# Nanobody design against a bacterial transcriptional regulator

Target sequence: MANEICPVRDVIARISDKWSILSIYALGAYGKLRFSELIHKIDGISHRMLTVTLRNLEGDGYIKRTVYAEVPPRVDYELTELGRSLMQELSGIIGWAEKNGKEILAFRNKK

Starting nanobody, numbered sequentially along the chain: EVQLVESGGGLVQAGGSLRLSCAASGRTSEVAIMGWFRQAPGKERTFVARIYLAIGATYYADSVKGRFTISRDNAKNTVYLQMNSLKPEDTAIYYCAARIILKNFGSISYWGQGTQVTVSS

Folding the sequences together gives this model.
């Protein structure tokens, strides 16, 4: 048995930042979106940061980028099958947070 | 504005089935999530099921997994809750909810008026 815990840690680390999570969530919630639509869905993200985020997500196989030969070219982003399976797990975590949020906040506010 | 109208509630014997419907109207193009909550007498409203309309992903409360199925018909702006193997503890007012996702994980929720489901033993 290899002691490569890194694959799990690496996978989680690459999707754990807020921009990656918000991008996956937006595409899961609204489906196929253009870059400009993602900018509007994700408050505070810069064009540069969204570009980097989408490149990383595409590189890991969570999203696909489709270029349509139009004038000007249309570029759409959407979740791959792998990205959809991740969104399924994210929606579970979000549900868990909604279910337990009062308890978590009550604990945090015990000072 | 989003308006939600539930239907399909009623009285059913334990072990029976009901199918709830929720039709959405108004500004439905921005709605990302629809789902069901329920409120038993004297208790807080609790989550039952939700569906992400664009991709069809679903999530269920543990108490209903395997018995309830949420589904959608996007052309009709309608979601359904198929409730099988009903138990007396499923007795509640069932509320349809629609959610628009705002920036930074914020949301606005719209609620229906609710439909009564009563499961007799």
């Amino acid at each position: 048995m290899a002691n490569e815990i890194c694959p799990v840690r690496d996978v989680i680390a690459r999707i754990s930042d807020k921009w990656s999570i918000l991008s996956i969530y937006a595409l899961g919630a609204y489906g196929k979106l253009r870059f400009s639509e993602l900018i509007h869905k994700i408050d505070g993200i810069s064009h540069r940061m969204l570009t980097v985020t989408l490149r990383n997500l595409e590189g890991d196989g969570y999203i696909k980028r489709t270029v349509y030969a139009e004038v000007p070219p249309r570029v759409d982003y959407e979740l791959t099958e792998l990205g959809r399976s991740l969104m399924q797990e994210l929606s579970g975590i979000i549900g868990w947070a909604e279910k337990n949020g009062k308890e978590i906040l009550a604990f945090r506010n015990k000072k | 504005e989003v308006q939600l109208v539930e239907s399909g509630g009623g009285l059913v014997q334990a072990g029976g089935s009901l199918r709830l419907s929720c039709a959405a109207s108004g500004r439905t193009s921005e709605v990302a999530i629809m789902g069901w909550f329920r409120q038993a007498p004297g208790k807080e409203r609790t989550f039952v099921a939700r569906i992400y309309l664009a991709i069809g992903a679903t999530y269920y409360a543990d108490s209903v997994k395997g018995r309830f199925t949420i589904s959608r018909d996007n052309a009709k702006n309608t979601v359904y809750l198929q409730m099988n193997s009903l138990k007396p503890e499923d007795t509640a007012i069932y509320y349809c909810a629609a959610r628009i996702i705002l920036k930074n994980f914020g949301s606005i929720s719209y609620w229906g008026q609710g439909t009564q489901v009563t499961v007799s033993s």

Every structure and binding outcome described here comes from computational prediction rather than measurement.

## 1. R50K, Y52R, I100T and I101T

In the binder's CDR2, Arg50 bonds to target Ser91 and Glu98, while Tyr52 contacts target Tyr25, Ala29, Met87 and Ser91. In CDR3, Ile100 grazes target Tyr30, and Ile101 lies against Tyr25 and Tyr30. Introducing these four swaps greatly decreases predicted affinity. No reliable pose emerges, perhaps because polar side chains replace so much nonpolar surface.

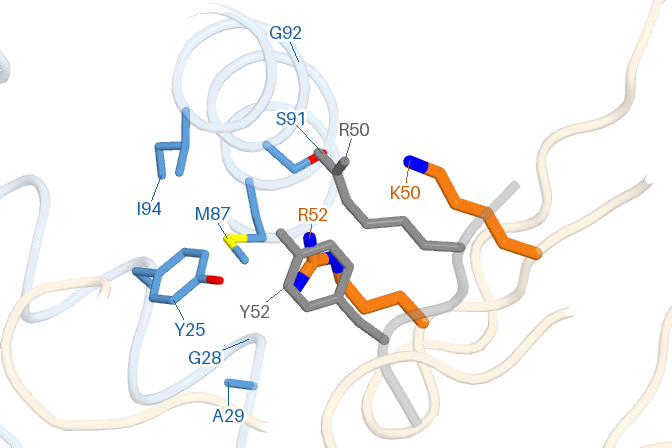
Y52R and R50K near target Tyr25, Met87 and Ser91, with old side chains gray, new ones orange and target residues blue. In every panel, a dashed line is a polar contact in that particular model; the discussion ignores those that don't recur across predictions.

## 2. A32L and T58Y

Ala32 in CDR1 rests on target Ala29 and Tyr30, and Thr58 in CDR2 hydrogen-bonds through its backbone to target Gln88. With both swaps in place, predicted binding stays about level. Leu32 keeps the same partners and Tyr58 only brushes Gln88, so the added bulk seems to find little use in this mutant.

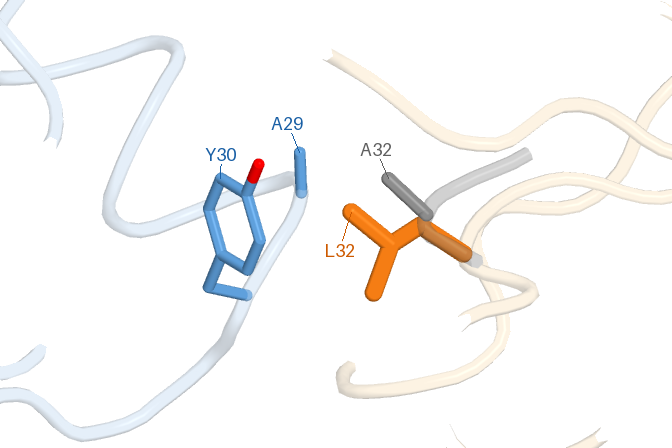
A32L beside target Ala29 and Tyr30.

## 3. R99A

Arg99 in CDR3 forms a salt bridge with target Glu98. For the binder carrying R99A, modelled association is on par with the current lead, still the starting design. The bridge disappears, while binder Asn104 and Phe105 gain contacts with the target's Asp43 backbone and Ile94, respectively. Either the bridge contributes little or these gains offset it.

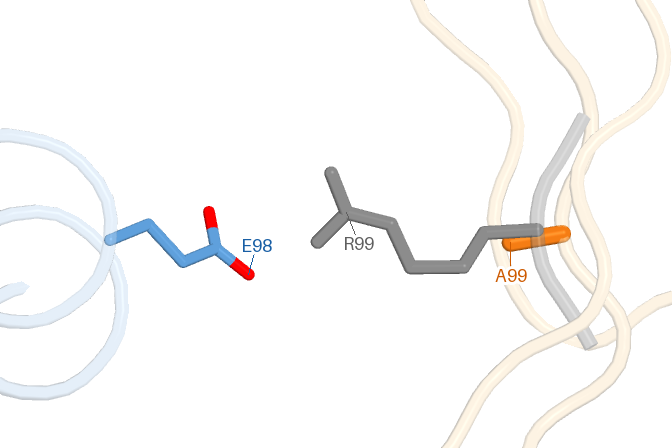
R99A opposite target Glu98.

## 4. Y59S and N104G

Binder Tyr59 covers target Gly92 and Gly95, and Asn104 hydrogen-bonds to target Asp43. Introducing the pair increases predicted affinity, and this mutant becomes the current lead. Ser59 merely skims target Gln88, but Gly104 forms a backbone-to-backbone hydrogen bond with target Lys41. Glycine may let CDR3 settle closer, although the two swaps cannot be separated.

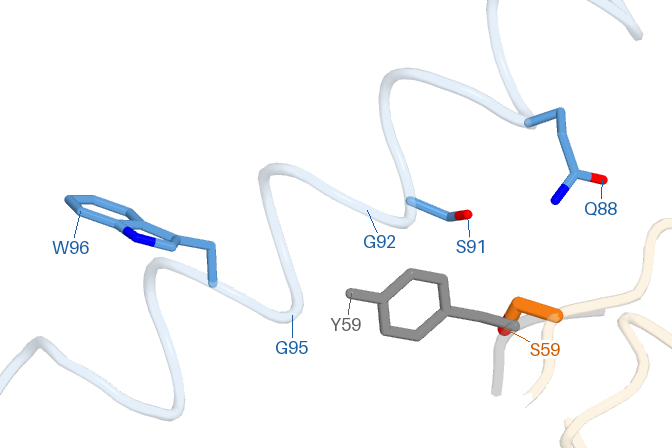
Y59S near target Gln88, Gly92 and Gly95.

## 5. A32N, I33V, S59Y and R99K

Binder Ala32 contacts target Ala29 and Tyr30, Ile33 and Ser59 lightly touch target Tyr25 and Gln88 respectively, and Arg99 pairs with target Glu98. With these swaps in place, computed binding rises, and all four are carried forward. Asn32 hydrogen-bonds to the Ala29 backbone, Val33 makes no lasting contact, the restored Tyr59 covers Gly92, and Lys99 preserves the salt bridge. Binder Phe105 also gains target Ala26 and Lys41 while releasing Ile94. The new hydrogen bond and packing may both help.

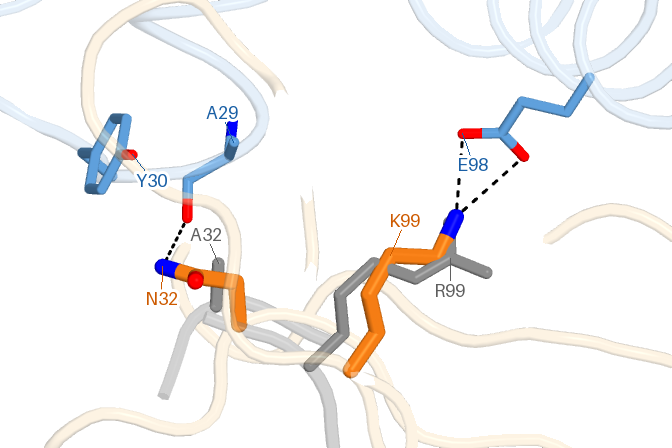
A32N and R99K with target Ala29, Tyr30 and Glu98.

## 6. F105S

Phe105 in CDR3 sits among target Leu22, Tyr25, Ala26, Lys41 and Ile42. For the binder carrying F105S, predicted association is disfavored relative to the current lead. Ser105 holds none of these contacts, and binder Gly104 loses its bond to Lys41. The ring probably both fills a largely hydrophobic site and steadies the loop.

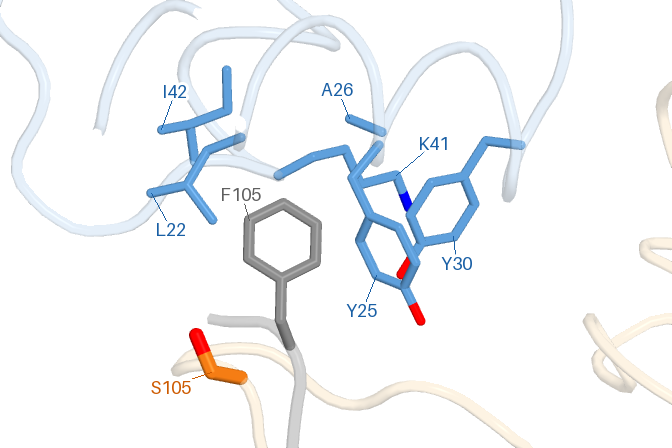
F105S among target Leu22, Tyr25, Ala26, Lys41 and Ile42.

## 7. I55L, Y59V, I101Q and F105Y

In CDR2, Ile55 and Tyr59 rest on target Gly28 and Gly92, respectively. Binder Ile101 contacts target Tyr25 and Tyr30, and Phe105 fills the site beside target Leu22. Introducing these swaps sharply decreases predicted affinity. Without a dependable pose the cause is uncertain, but both CDR3 swaps add polar groups at hydrophobic contacts.

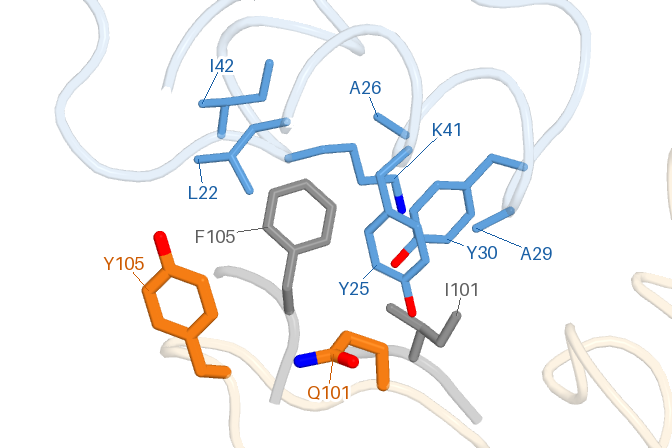
F105Y and I101Q, laid onto the earlier design's pose, near target Leu22, Tyr25 and Tyr30.

## 8. R50A, Y52F, T58I and F105V

Binder Arg50 bonds to the backbone of target Ser91, Tyr52 lies on target Tyr25, Met87 and Ser91, Thr58 grazes target Gln88, and Phe105 occupies its hydrophobic site. With these swaps in place, modelled binding falls steeply. Phe52 and Ile58 keep their predecessors' contacts, whereas Ala50 disengages and Val105 reaches only target Tyr25 and Ile94. The two shortened side chains are the likeliest causes.

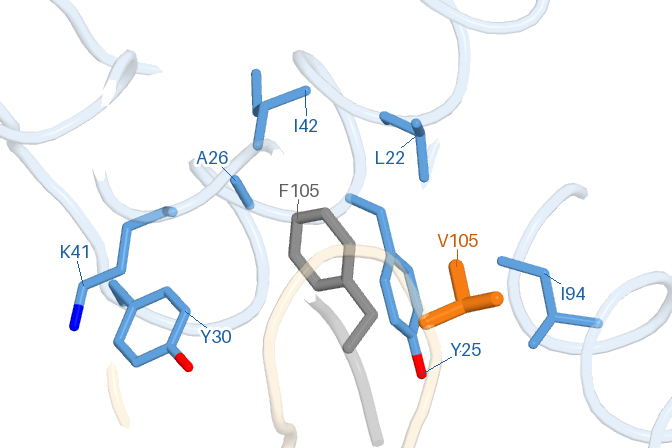
F105V near target Leu22, Tyr25 and Ile94.

## 9. Y52F and G104Y

Binder Tyr52 contacts target Tyr25, Met87 and Ser91, and Gly104 bonds to the backbone of target Lys41. This mutant's predicted association is disfavored relative to the current lead. Phe52 packs as before, but Tyr104 trades the Lys41 bond for contact and a hydrogen bond with target Asp43. Binder Arg50, Ile101 and Lys103 each lose a contact. Bulk at 104 may displace CDR3, though the missing hydroxyl at 52 could also matter.

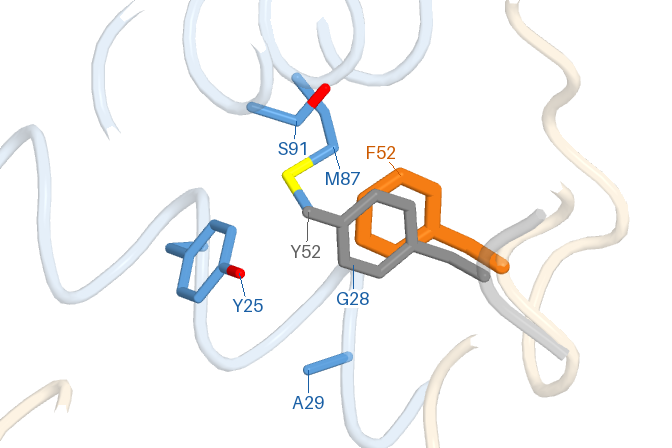
Y52F against target Tyr25, Met87 and Ser91.

## 10. F105I

The ring of binder Phe105 spans the site from target Leu22 and Tyr25 to Lys41 and Ile42. Introducing F105I decreases predicted affinity. Ile105 contacts only target Leu22 and Ile94, and binder Ile101 stops packing against target Tyr30. Hydrophobicity alone appears insufficient, so the ring's size and flat shape probably count.

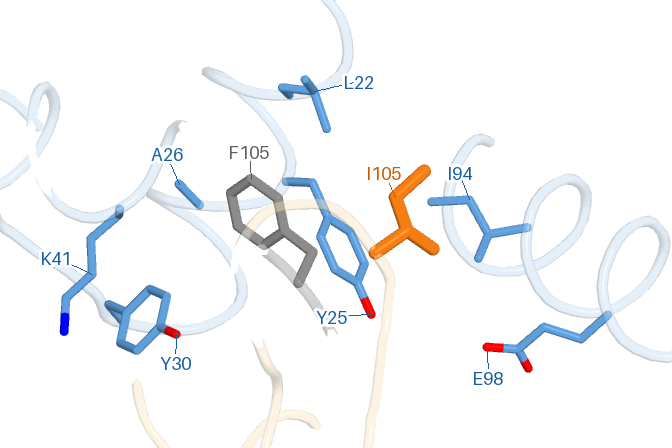
F105I near target Leu22, Tyr25 and Ile94.

## 11. I101Y

Binder Ile101 lies against target Tyr25 and Tyr30 and hydrogen-bonds to Tyr30 through its backbone. With I101Y in place, computed binding falls markedly. Tyr101 bonds to Tyr25 and touches target Ala29 but gives up Tyr30, while binder residues 103 to 105 lose contacts with target His40 and Lys41. The larger ring seems to push the loop out of position.

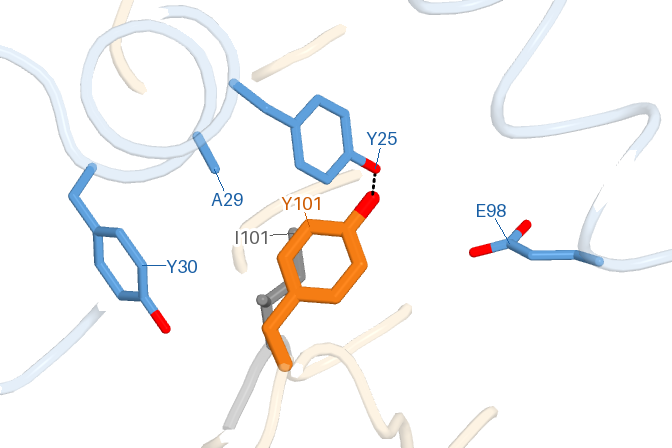
I101Y among target Tyr25, Ala29 and Tyr30.

## 12. T58Y

Binder Thr58 now only grazes target Gln88. For the binder carrying T58Y, predicted association is favored over the current lead, and the swap is kept. Tyr58 lies against Gln88 and hydrogen-bonds to it through the backbone, which plausibly secures CDR2. The same swap brought no gain in mutant 2, where it accompanied A32L on the starting design, so its value apparently depends on context.

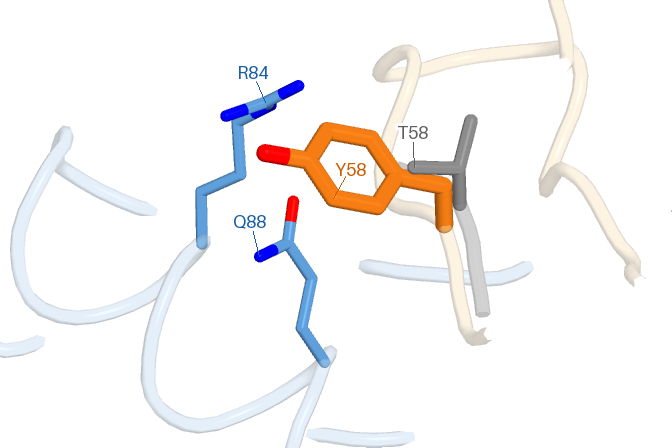
T58Y beside target Arg84 and Gln88.

## 13. G104E

Binder Gly104 bonds backbone to backbone with target Lys41. Introducing G104E greatly decreases predicted affinity. Glu104 loses that bond and presses against target Asp43, bringing two negative charges together. Repulsion probably adds to the cost of placing a side chain here, and the distant binder residues Arg50 and Tyr52 also lose hydrogen bonds to target Ser91.

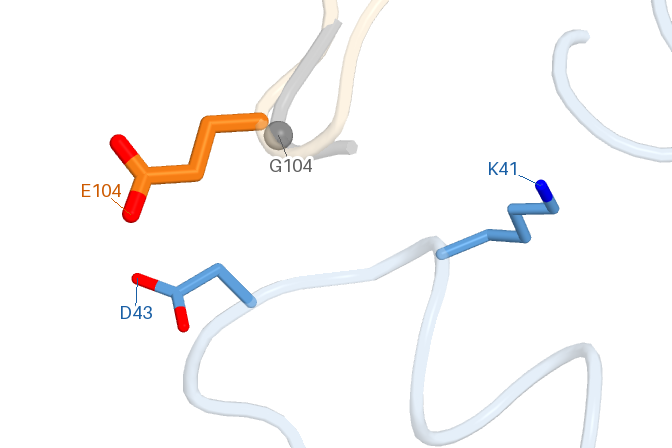
G104E near target Lys41 and Asp43.

## 14. I55A, Y58R, I101V and F105W

In CDR2, Ile55 contacts target Gly28 and Arg84, and Tyr58 holds target Gln88. In CDR3, Ile101 and Phe105 flank target Tyr25. With these swaps in place, modelled binding falls steeply. The pose shifts: Ala55 makes only glancing contacts, Arg58 disengages, Val101 keeps only Tyr25, and Trp105 lies against target Ile21, Leu22 and Ile94. Tryptophan may be too large for the original site, but any of the four swaps could contribute.

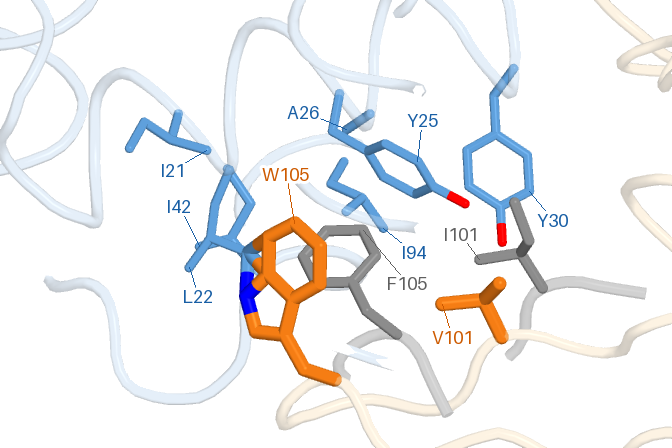
F105W and I101V near target Ile21, Leu22, Tyr25 and Ile94.

## 15. R50S, I55V, G56A and L102V

Binder Arg50 bonds to both the backbone and side chain of target Ser91. Binder Ile55 rests on target Gly28 and, like Gly56, bonds to target Arg84 through its backbone, while Leu102 brushes target Tyr30. This mutant's predicted association is strongly disfavored relative to the current lead. Val55 and Val102 largely preserve their contacts, but Ser50 lets go of the target and Ala56 loses the Arg84 bond. Binder Tyr52 and Tyr58 also lose hydrogen bonds, suggesting that the CDR2 network loosens as a whole.

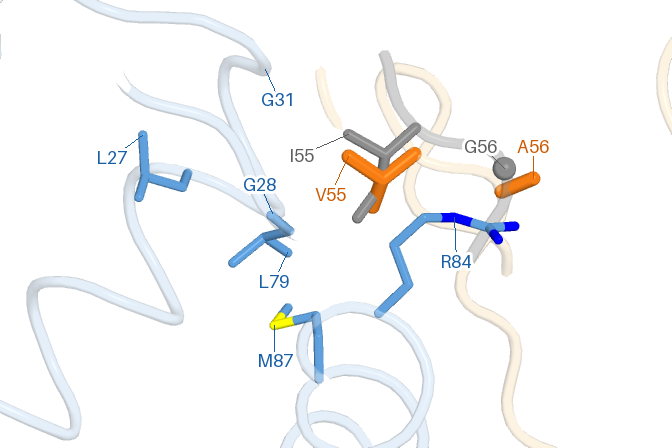
I55V and G56A near target Gly28, Arg84 and Met87.

## 16. A57T, I101N, G104N and F105A

Binder Ala57 touches target Gln88, Ile101 contacts target Tyr25 and Tyr30, Gly104 bonds to target Lys41, and Phe105 fills its site. Introducing these swaps sharply decreases predicted affinity. Thr57 adds target Met87, and Asn104 keeps the Lys41 bond while gaining target Leu22 and Asp43. However, Asn101 loses Tyr25 and Ala105 retains only that residue, so lost hydrophobic packing probably outweighs the gains.

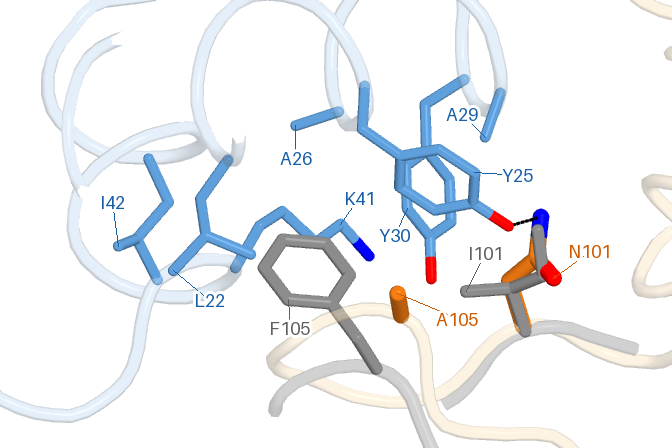
F105A and I101N near target Leu22, Tyr25 and Tyr30.

## 17. N32W and Y58T

Binder Asn32 touches target Ala29 and bonds to its backbone, while Tyr58 holds target Gln88. With both swaps in place, computed binding falls heavily, and no trustworthy pose is found. Y58T reverses an earlier gain, but previous leads docked with Thr58, so crowding by Trp32 is a plausible further cause.

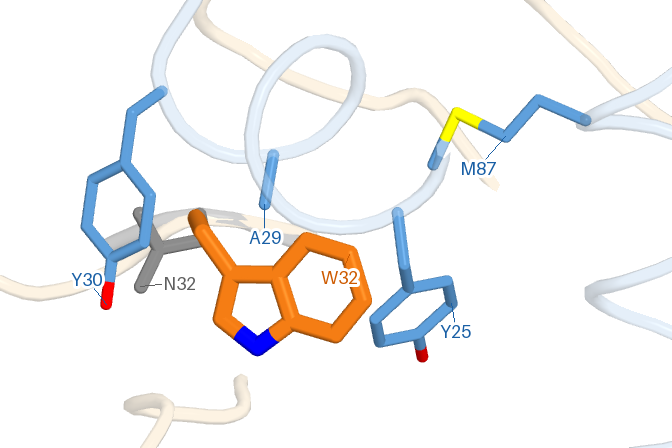
N32W near target Tyr25, Ala29 and Tyr30.

## 18. A54T, I55R, Y59H and F105I

Binder Ala54, Ile55 and Tyr59 rest on target Tyr30, Gly28 and Gly92, respectively, and Phe105 sits beside target Leu22. For this mutant, predicted association is strongly disfavored relative to the current lead. The pose is too uncertain to interpret. F105I is unfavorable by itself, and Arg55 might additionally be repelled by nearby target Arg84.

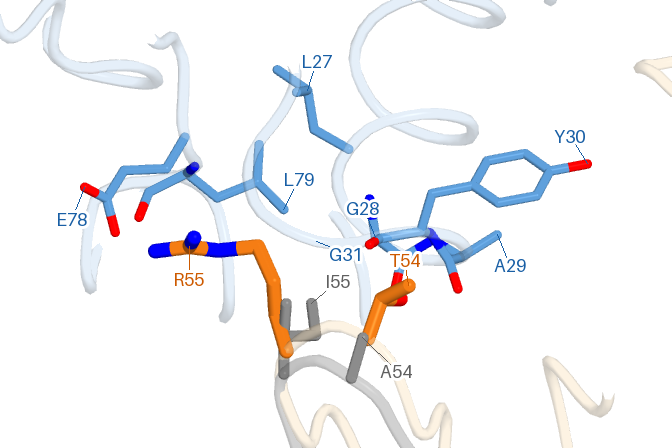
I55R and A54T, laid onto the earlier design's pose, near target Gly28, Tyr30 and Leu79.

## The resulting design

Mutant 12 is the best overall, carrying A32N, I33V, T58Y, R99K and N104G. It is predicted to bind far better than the starting nanobody, with moderate confidence in the modelled interface.

Final sequence: EVQLVESGGGLVQAGGSLRLSCAASGRTSEVNVMGWFRQAPGKERTFVARIYLAIGAYYYADSVKGRFTISRDNAKNTVYLQMNSLKPEDTAIYYCAAKIILKGFGSISYWGQGTQVTVSS

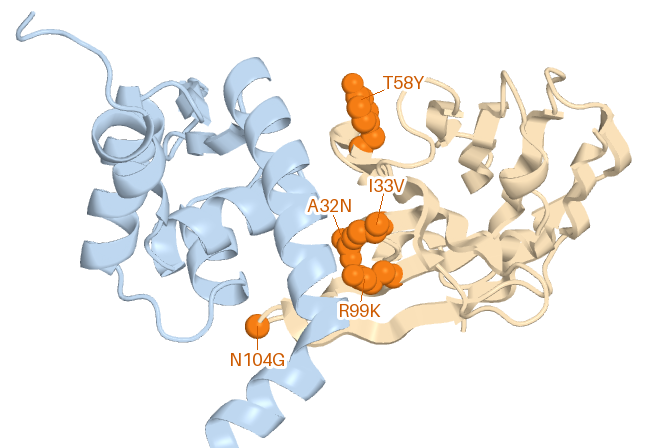
The final complex, with the target pale blue, the binder pale orange and side chains that differ from the start as orange spheres.

## What the predictions favor

The predictions favor a closely fitted CDR3: isoleucine at 101 against target Tyr25 and Tyr30, glycine at 104 beside the backbone of target Lys41, and phenylalanine at 105 in the site around target Leu22, Tyr25 and Ile42.

In CDR2, tyrosine at 58 is favored against target Gln88. The best design also keeps Arg50 and Tyr52 at target Ser91, Ile55 and Gly56 at target Arg84, and Tyr59 over target Gly92, though none was tested alone. Binder Asn32 offers a compact hydrogen-bond donor to the backbone of target Ala29, whereas the salt bridge from position 99 to target Glu98 appears dispensable, at least in the starting design.

The predictions argue against a smaller side chain at 105, a bulky ring at 101, and negative charge at 104 near target Asp43. Less directly, they discourage bulk at 104, tryptophan at 32 and shortening Arg50.